A phenylalanine in a loop of serine, proline and glycine gives this site its character: an aromatic patch with little charge around it. It belongs to an SgcJ/EcaC family oxidoreductase from Actinomycetes, and the binder under review is a nanobody. Every structure and every binding outcome below is computed; none is measured in the laboratory.

Target sequence: MSVTTEVVADAVRAVFDELSRTWAAGDGDGFAAHFADDATVVLPGAHLPSRDAIRAGMTAAFAGPLKGTSRSHQVLSARALGTDAAVVVTDSRTEFAGSPGPAEWATWVFTRRDDRWLVAAYHGCPQASA

Starting nanobody: QVQLVESGGGSVQAGGSLRLSCAASGRTSSIFMMAWFRQAPGKERENVAVIFTEDGSTYYAESVKGRFTISRDNAKNTVYLQMNSLKPEDTAVYYCAAYVGGGGLARYFNAKTYWGQGTQVTVSS

Computed backbone of the complex, before any changes:
Amino acid sequence: MSVTTEVVADAVRAVFDELSRTWAAGDGDGFAAHFADDATVVLPGAHLPSRDAIRAGMTAAFAGPLKGTSRSHQVLSARALGTDAAVVVTDSRTEFAGSPGPAEWATWVFTRRDDRWLVAAYHGCPQASA
Amino acid sequence: QVQLVESGGGSVQAGGSLRLSCAASGRTSSIFMMAWFRQAPGKERENVAVIFTEDGSTYYAESVKGRFTISRDNAKNTVYLQMNSLKPEDTAVYYCAAYVGGGGLARYFNAKTYWGQGTQVTVSS
Repeated sequence: MSVTTEVVADAVRAVFDELSRTWAAGDGDGFAAHFADDATVVLPGAHLPSRDAIRAGMTAAFAGPLKGTSRSHQVLSARALGTDAAVVVTDSRTEFAGSPGPAEWATWVFTRRDDRWLVAAYHGCPQASA
Repeated sequence: QVQLVESGGGSVQAGGSLRLSCAASGRTSSIFMMAWFRQAPGKERENVAVIFTEDGSTYYAESVKGRFTISRDNAKNTVYLQMNSLKPEDTAVYYCAAYVGGGGLARYFNAKTYWGQGTQVTVSS
């Protein structure tokens, strides 16, 4: 199973690179394109129930408080759930003016559709308690 | 419902210092983050420094780190940018921004953004 885990980690790394690139570009459409049409994002105080909601929310954020930020993801674990799904845990951080902000944990569910890996679900939280 | 007024801009020789101020008035209690941006002619506005009101944490662009300091006076709702060791590349209009929102990470999606009018900083060689 370590080979399967390693293969999944390599596949999702390309998606994380694109998520980081589109975030830094402030590109809400490009960012949301890596989510399944029925994907969800959950985090403290927010529930975005579809790719369209994710597109709209991120576009607004990139025009407001996330303007000029970037975001990075360090994969802590990745495991396959069969051939077409994976669960990934990251240490993630938004950089404000190029300096890392507070650390967050996130659990990601990926699904493979039409030979593409897409985010099906995201749940994130601060690493530090409130 | 927040008004921001910048002051402290001007002309200075390279190596000199300036201190910018941004006074916030109105409904300031829900401001969770304030920032300084700058815009040189023909360039996009860029983030220079950020301060969070809850814990006072600060973040800086690499091009200004070690030279600029953002700070906040909570009693006066005023944010400062102390700019030392100024270079001609720092020449720009500097803008203060304030972000108003509720608690949690949701505030990043629905924050109301307020900008000041800008203050010119000119650094001559």

Residues are numbered sequentially along each chain as shown, not by an antibody scheme. The phenylalanine is the target's Phe96. Beside it lie the loop Gly64 to Lys67, with Pro65 prominent, and a patch formed by Leu43 to Ala46, Leu48, Gly57 and Met58. In the starting model, the nanobody's CDR2 covers the Phe96 loop, chiefly through Tyr59, while its long CDR3 reaches the other two areas. This design is the first template. Each variant is compared with the template current at that point, and only a variant that ranks ahead replaces it.

## p.Ala106His

Ala106 sits in CDR3. Its side chain packs against the target's Gly45 and Ala46, and its backbone hydrogen-bonds with the backbone of Pro44. The substitution puts a larger, polar imidazole ring in place of a methyl group.

Computed for p.Ala106His: weaker binding to the target, by a plain margin. The template stays as it is. The model gives histidine no dependable placement, so its new contacts are unknown. A likely reason is size, since the ring needs room that alanine does not.

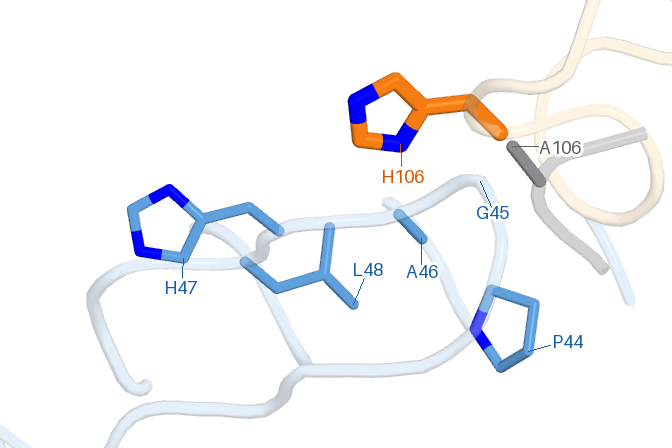
Close-up of p.Ala106His beside target residues Pro44, Gly45 and Ala46, with the old side chain in gray, the new one in orange and the target in blue. Here and below, any dashes link polar atoms that lie close in one sampled model; a bond that most other predictions lack is treated as absent in the text.

## p.Asn110Asp

Asn110, also in CDR3, has no steady contact with the target. The substitution keeps the size of the side chain almost unchanged but adds a negative charge.

What is modeled in this case is p.Asn110Asp, and it appears to enhance binding to the target, by a plain margin. Asp110 joins the template. It makes no steady contact of its own, but the neighboring Phe109 now also packs against the target's Ala46. The benefit may therefore be indirect, though the contacts do not establish that.

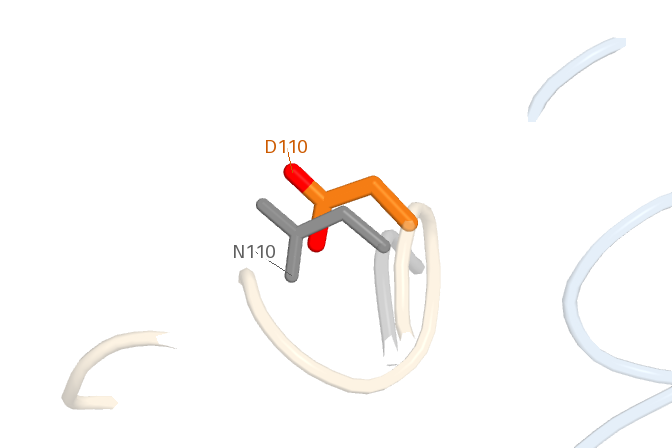
Close-up of p.Asn110Asp, with no target residue close enough to be drawn.

## p.Tyr59Lys, p.Ala106Leu, p.Tyr108Thr and p.Ala111Val

This variant changes four positions at once. Tyr59 in CDR2 packs against the target's Phe96, Ser99, Pro100 and Gly101. In CDR3, Ala106 touches Gly45 and Ala46, Tyr108 covers Pro65 and Leu66, and Ala111 rests on Pro65.

In silico, the combination should lower affinity for the target, and by a large margin. The template is kept. No trustworthy pose emerges, so none of the new side chains can be assigned contacts. Losing two aromatic rings at once is a plausible cause, but the four substitutions cannot be separated.

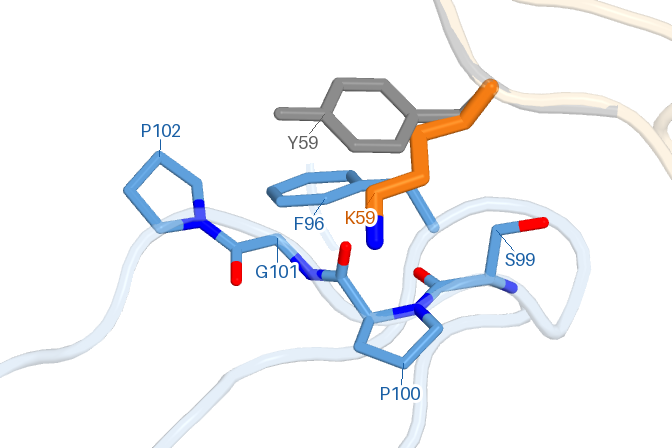
Close-up of p.Tyr59Lys, laid onto the earlier design's pose, near target residues Phe96, Ser99, Pro100 and Gly101.

## p.Tyr99Phe

Tyr99 opens the contact surface of CDR3, packing against the target's Gly64 and Pro65. The substitution removes only the hydroxyl group and keeps the ring.

If p.Tyr99Phe is tested, it should come out far behind the template, which therefore keeps its tyrosine. The model does not place the variant reliably. Because the ring is retained, the hydroxyl presumably matters, yet the template's listed contacts here are packing only and do not show what it does.

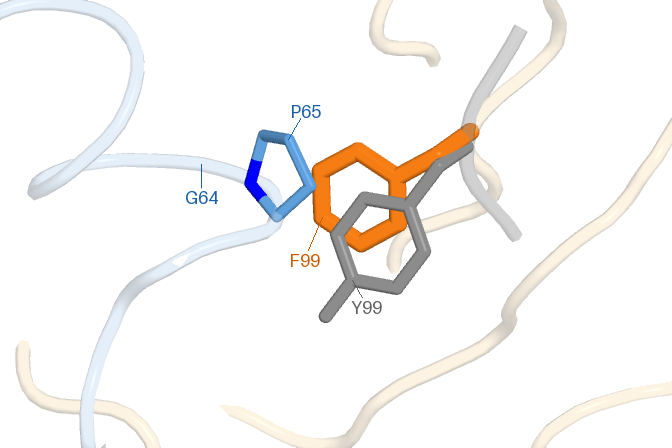
Close-up of p.Tyr99Phe beside target residues Gly64 and Pro65.

## p.Tyr99Val, p.Leu105Phe, p.Tyr108Trp and p.Ala111Leu

All four positions are in CDR3. Tyr99 packs against the target's Gly64 and Pro65, Tyr108 against Pro65 and Leu66, and Ala111 against Pro65. Leu105 packs against Leu43 and shares a backbone-to-backbone hydrogen bond with Pro44.

Computed for this combination: much weaker binding to the target. The template is unchanged, and the variant's interface remains unresolved. The set removes a ring at position 99 and adds bulk at the other three positions, so crowding may contribute, but no single substitution can be held responsible.

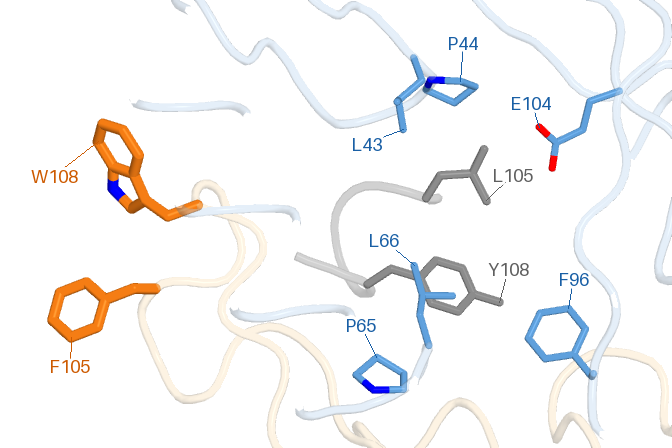
Close-up of p.Tyr108Trp and p.Leu105Phe, laid onto the earlier design's pose, near target residues Leu43, Pro44, Pro65 and Leu66.

## p.Gly104Ile and p.Ala106Leu

Gly104, in CDR3, makes only marginal contact with the target's Pro44. Ala106, two residues along, packs against Gly45 and Ala46. Both substitutions introduce larger, nonpolar side chains.

What is modeled in this case is p.Gly104Ile with p.Ala106Leu, and the pair appears to impair binding to the target severely. Neither is carried forward. The new contacts cannot be read with any confidence. Added bulk along this stretch is the simplest explanation, shared between the two positions.

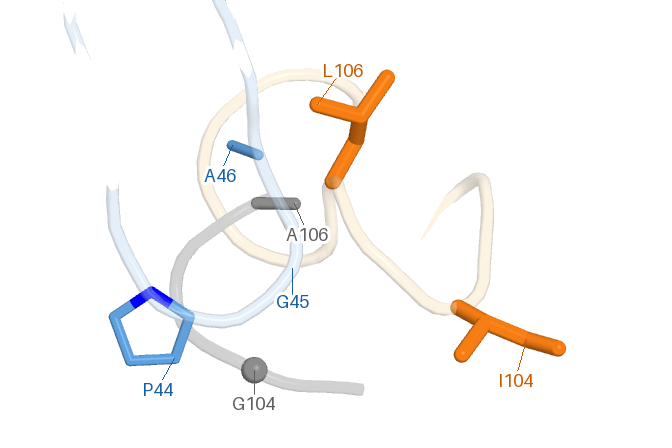
Close-up of p.Ala106Leu and p.Gly104Ile, laid onto the earlier design's pose, near target residues Pro44, Gly45 and Ala46.

## p.Val50Ile, p.Phe52Met, p.Tyr59Phe and p.Tyr108Arg

Three of these positions are in CDR2 and face the target's Phe96: Val50 grazes it, Phe52 packs against it, and Tyr59 covers it together with Ser99, Pro100 and Gly101. The fourth, Tyr108 in CDR3, packs against Pro65 and Leu66.

In silico, this set should lower affinity for the target by a large margin. The template stands. The model offers no firm interface for the variant. Replacing Tyr108 with a charged, non-aromatic arginine suits a nonpolar surface poorly and may be part of the cause, but the other changes are not excluded.

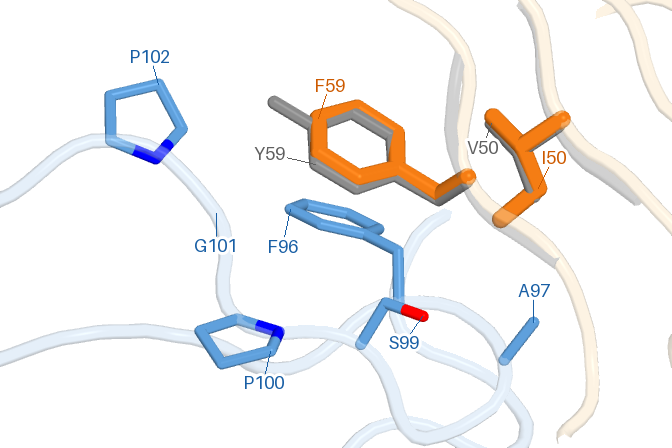
Close-up of p.Tyr59Phe and p.Val50Ile, laid onto the earlier design's pose, near target residues Phe96, Ser99, Pro100 and Gly101.

## p.Phe109Met

Phe109, near the end of CDR3, packs against the target's Leu43, Ala46, Leu48, Gly57 and Met58. Methionine is also nonpolar, but it is flexible and lacks the ring.

If p.Phe109Met is tested, it should come out about level with the template on these predictions. It earns no replacement, so phenylalanine stays. Met109 is modeled against Leu48 and Gly57 only. A long nonpolar side chain may be enough to hold this patch even with a smaller set of contacts.

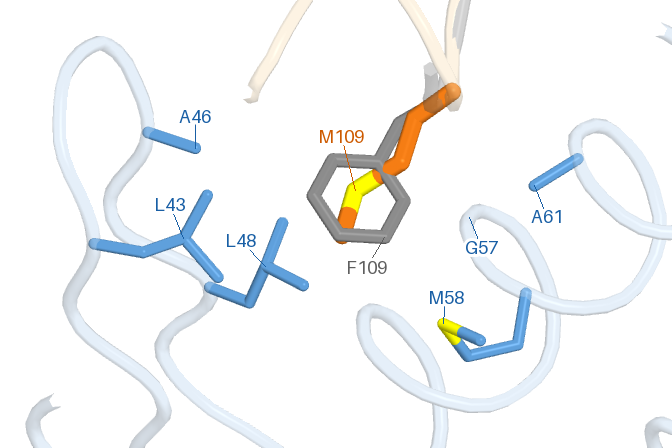
Close-up of p.Phe109Met among target residues Leu43, Ala46, Leu48, Gly57 and Met58.

## p.Tyr59Ser

Here Tyr59 is changed alone. In the template it packs against the target's Phe96, Ser99, Pro100 and Gly101. Serine keeps a hydroxyl group but has no ring and little reach.

Computed for p.Tyr59Ser: much weaker binding to the target. Tyr59 remains in the template. The variant has no well-defined pose. The likely reason is loss of the large aromatic surface that covers the Phe96 loop.

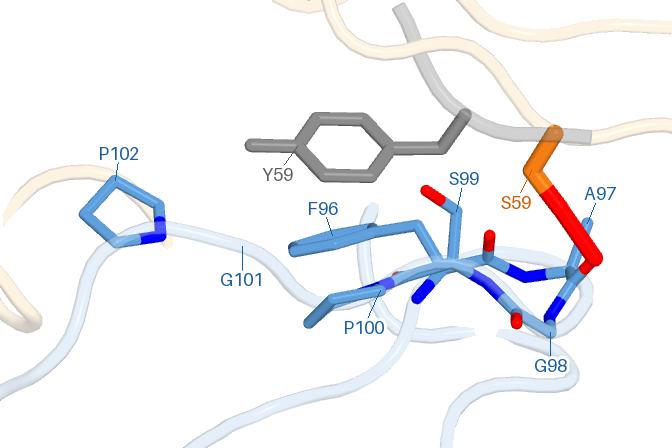
Close-up of p.Tyr59Ser beside target residues Phe96, Ser99, Pro100 and Gly101.

## p.Tyr59Phe and p.Phe109Pro

Tyr59 covers the target's Phe96 loop, while Phe109 fills the separate patch of Leu43, Ala46, Leu48, Gly57 and Met58. The first substitution removes a hydroxyl group; the second replaces an aromatic side chain with a compact, rigid one.

What is modeled in this case is the pair, and it appears to impair binding to the target by a large margin. Neither substitution is kept, and the binding mode is left uncertain. Proline cannot supply the reach of phenylalanine, which may explain some of the loss, but the contribution of p.Tyr59Phe is not isolated.

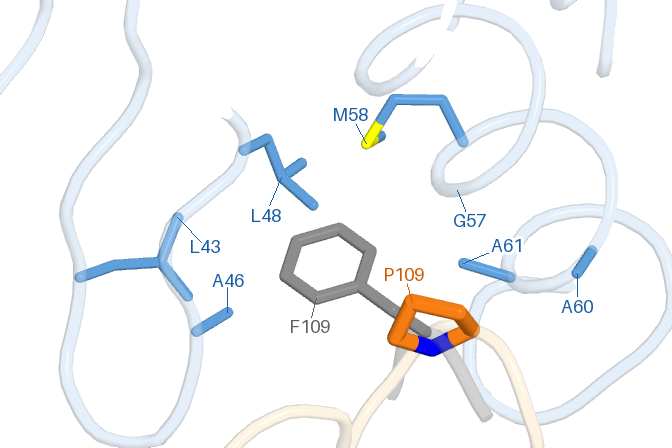
Close-up of p.Phe109Pro among target residues Leu43, Ala46, Leu48, Gly57 and Met58.

## p.Phe109Ile

The same Phe109, still packed against the target's Leu43, Ala46, Leu48, Gly57 and Met58, is now replaced by isoleucine. This side chain is nonpolar too, but shorter than methionine and branched close to the backbone.

In silico, p.Phe109Ile should lower affinity for the target, by a plain margin. Phenylalanine is retained. Ile109 keeps only its packing against Gly57. Nonpolar character alone appears insufficient; reach probably matters as well.

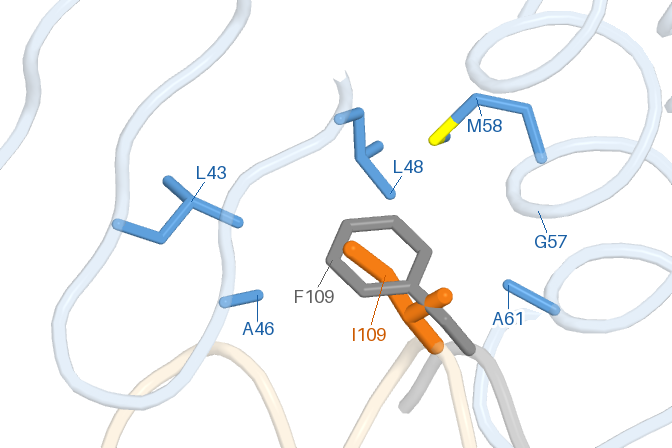
Close-up of p.Phe109Ile among target residues Leu43, Ala46, Leu48, Gly57 and Met58.

## p.Val50Leu, p.Tyr59Thr, p.Tyr99Phe and p.Ala111Pro

Val50 and Tyr59 approach the target's Phe96 from CDR2, with Tyr59 also covering Ser99, Pro100 and Gly101. In CDR3, Tyr99 packs against Gly64 and Pro65, and Ala111 against Pro65.

If this combination is tested, it should come out far behind the template, according to the predictions. Nothing is carried forward, and no new contacts can be assigned. p.Tyr99Phe is already predicted to be very costly alone, and threonine removes the ring at position 59; the effects of the other two changes stay hidden.

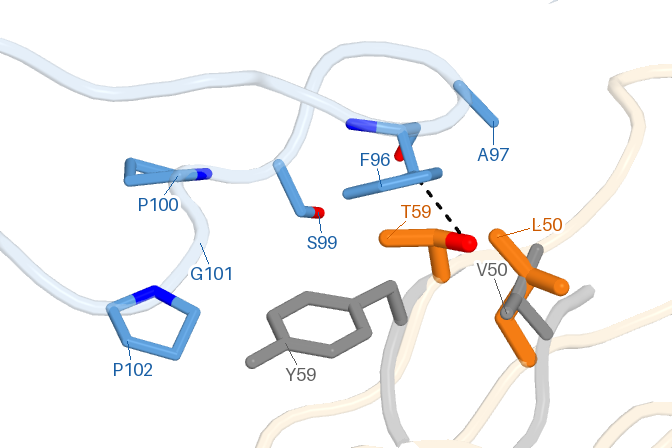
Close-up of p.Tyr59Thr and p.Val50Leu near target residues Phe96, Ser99, Pro100 and Gly101.

## p.Tyr99Glu and p.Arg107Pro

Tyr99 packs against the target's Gly64 and Pro65. Arg107, further along CDR3, has no steady contact. The substitutions put a negative charge at the first position and a rigid proline at the second.

Computed for this pair: much weaker binding to the target. The template keeps both original residues. The model reaches no settled arrangement. Glutamate lacks the ring and brings charge to a packing position, a likely handicap, though p.Arg107Pro may also contribute.

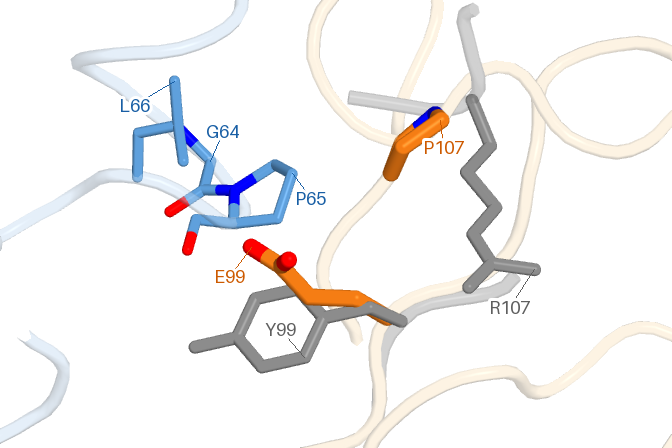
Close-up of p.Tyr99Glu and p.Arg107Pro, laid onto the earlier design's pose, near target residues Gly64, Pro65 and Leu66.

## p.Leu105Ala and p.Ala106Ser

Leu105 packs against the target's Leu43 and shares a backbone-to-backbone hydrogen bond with Pro44. Ala106 packs against Gly45 and Ala46. One side chain becomes smaller; the other gains a hydroxyl group with little added bulk.

What is modeled in this case is the pair, and it appears to enhance binding to the target by a large margin. Both substitutions enter the template. Ala105 retains the packing and the backbone hydrogen bond, while the Ser106 side chain hydrogen-bonds to the backbone of Gly45 and still packs against Ala46. That added polar contact is a plausible source of the gain, but the two changes are not tested apart.

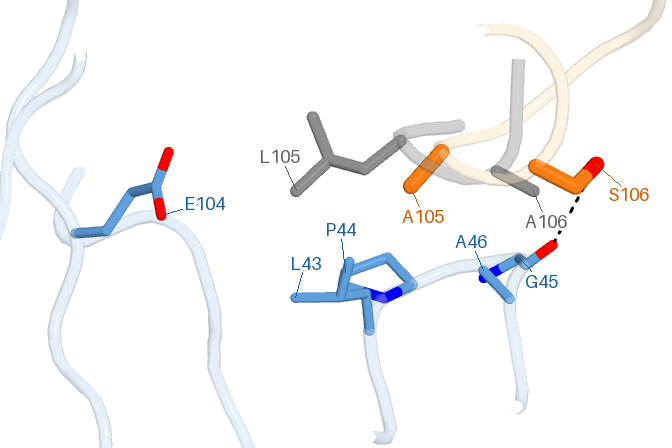
Close-up of p.Leu105Ala and p.Ala106Ser beside target residues Leu43, Pro44, Gly45 and Ala46.

## p.Phe52Met, p.Tyr99Phe, p.Ala105Leu and p.Arg107Ser

Phe52 packs against the target's Phe96, Tyr99 against Gly64 and Pro65, and Ala105 against Leu43 with its backbone bonded to Pro44. Arg107 only skims Pro65. At position 105, this variant restores the starting leucine.

In silico, the set should lower affinity for the target by a large margin. The template keeps all four of its residues. No interface is resolved well enough to describe. The loss fits the earlier prediction for p.Tyr99Phe alone, and leaves the other three substitutions unjudged.

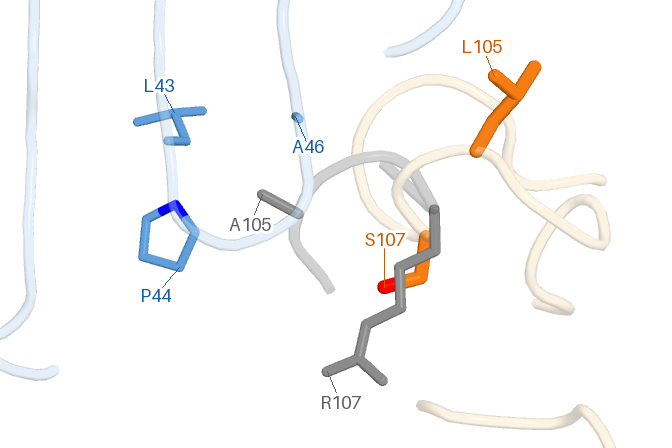
Close-up of p.Ala105Leu and p.Arg107Ser, laid onto the earlier design's pose, near target residues Leu43, Pro44 and Ala46.

## p.Gly103Ser

Gly103 lies in the glycine-rich stretch of CDR3 and makes no steady contact with the target. Serine adds a small polar side chain.

If p.Gly103Ser is tested alone, it should come out far behind the template, so glycine stays for now. The model does not settle on a pose. With no contact before the change and none that can be read after it, the interface does not explain this result.

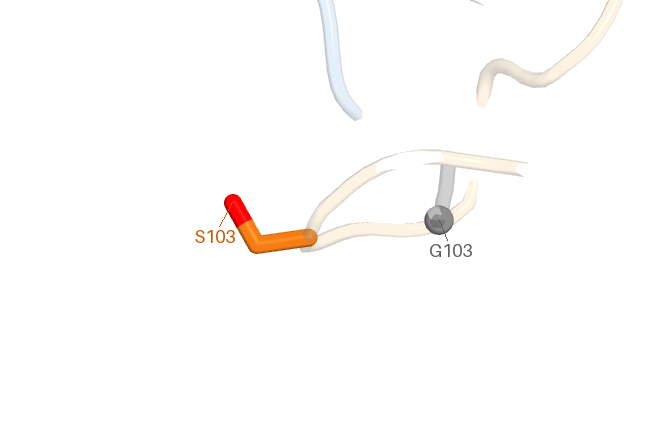
Close-up of p.Gly103Ser, with no target residue close enough to be drawn.

## p.Phe52Met, p.Ser57Ala, p.Val100Thr and p.Gly103Ser

Phe52 in CDR2 packs against the target's Phe96. Ser57 in CDR2, and Val100 and Gly103 in CDR3, have no steady target contact.

Computed for this combination: tighter binding to the target, by a plain margin. All four substitutions join the template. Met52 still packs against Phe96, and the binder's unchanged Met33 now reaches Phe96 too. The other three new residues remain without steady contacts. Flexible, nonpolar methionine suits the aromatic surface, but the credit belongs to the set, and why Ser103 is accepted here and not alone is unexplained.

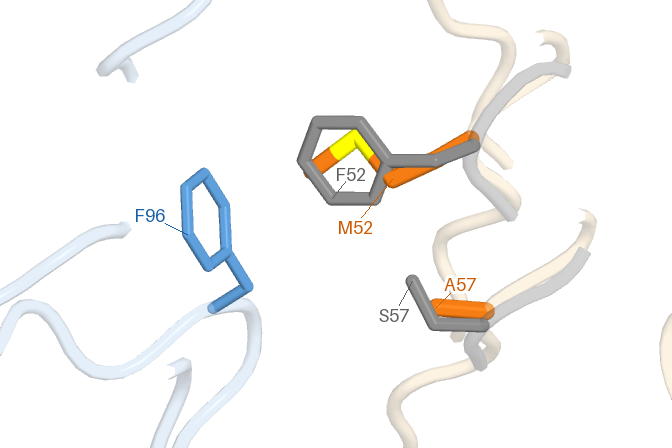
Close-up of p.Phe52Met and p.Ser57Ala near target residue Phe96.

## p.Met52Trp, p.Tyr59Ser, p.Tyr99Lys and p.Tyr108Trp

Met52 packs against the target's Phe96, and Tyr59 against Phe96, Ser99, Pro100 and Gly101. Tyr99 meets Gly64 and Pro65, and Tyr108 meets Pro65 and Leu66.

What is modeled in this case is the four together, and they appear to impair binding to the target by a large margin. The template is left alone, and the new side chains have no reliable positions. p.Tyr59Ser is already predicted to be very damaging by itself, which may account for much of the loss; the tryptophans cannot be judged separately.

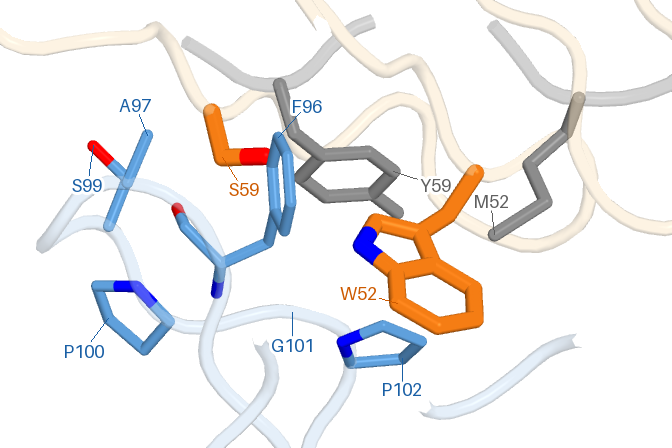
Close-up of p.Tyr59Ser and p.Met52Trp near target residues Phe96, Ser99, Pro100 and Gly101.

## The final design

The last template is the best design overall, predicted to bind far better than the starting nanobody. It carries p.Phe52Met, p.Ser57Ala, p.Val100Thr, p.Gly103Ser, p.Leu105Ala, p.Ala106Ser and p.Asn110Asp, and its modeled interface is confident.

Final nanobody: QVQLVESGGGSVQAGGSLRLSCAASGRTSSIFMMAWFRQAPGKERENVAVIMTEDGATYYAESVKGRFTISRDNAKNTVYLQMNSLKPEDTAVYYCAAYTGGSGASRYFDAKTYWGQGTQVTVSS

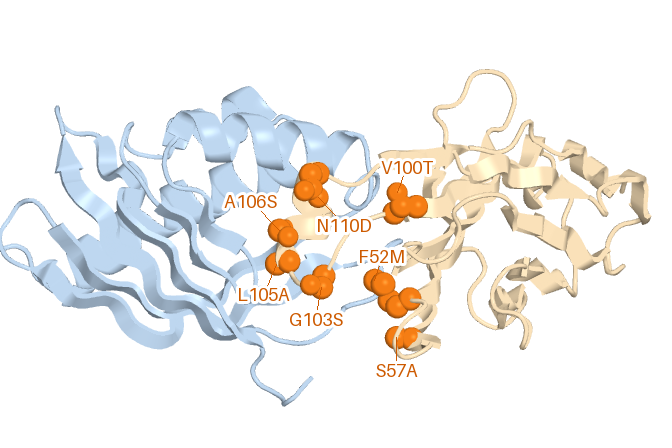
The whole final complex, with the target in pale blue, the binder in pale orange and the side chains that differ from the start as orange spheres.

## What this target asks of a binder

The predictions favor keeping Tyr59 over the target's Phe96 loop. Serine alone is very costly there, and every combination that replaces this tyrosine also fails to advance. They likewise favor Tyr99 against Gly64 and Pro65: even phenylalanine, tested alone, is predicted to lose heavily. Tyr108, against Pro65 and Leu66, is best left in place, although its replacements are only ever tried in company.

At position 109, the patch around Leu48 and Gly57 favors a long nonpolar side chain. Phenylalanine and methionine are predicted to be about equal, and isoleucine falls behind. Proline is tried only alongside another change. At position 52, a nonpolar side chain facing Phe96 seems suitable; methionine appears in both losing and winning sets, so its own effect is open.

Near Pro44, Gly45 and Ala46, small side chains look the better choice. Alanine at 105 with serine at 106 gives a large predicted gain as a pair, whereas histidine at 106 loses alone and leucine there loses in combinations. Ala111, against Pro65, has no successful replacement, but none is isolated.

Positions without direct contact still deserve care. Aspartate at 110 is favored on its own, while serine at 103 is predicted to hurt alone yet belongs to a winning set. What the predictions advise against most clearly is giving up the tyrosines at 59 and 99; after that, adding bulk beside Gly45 carries the most evident risk.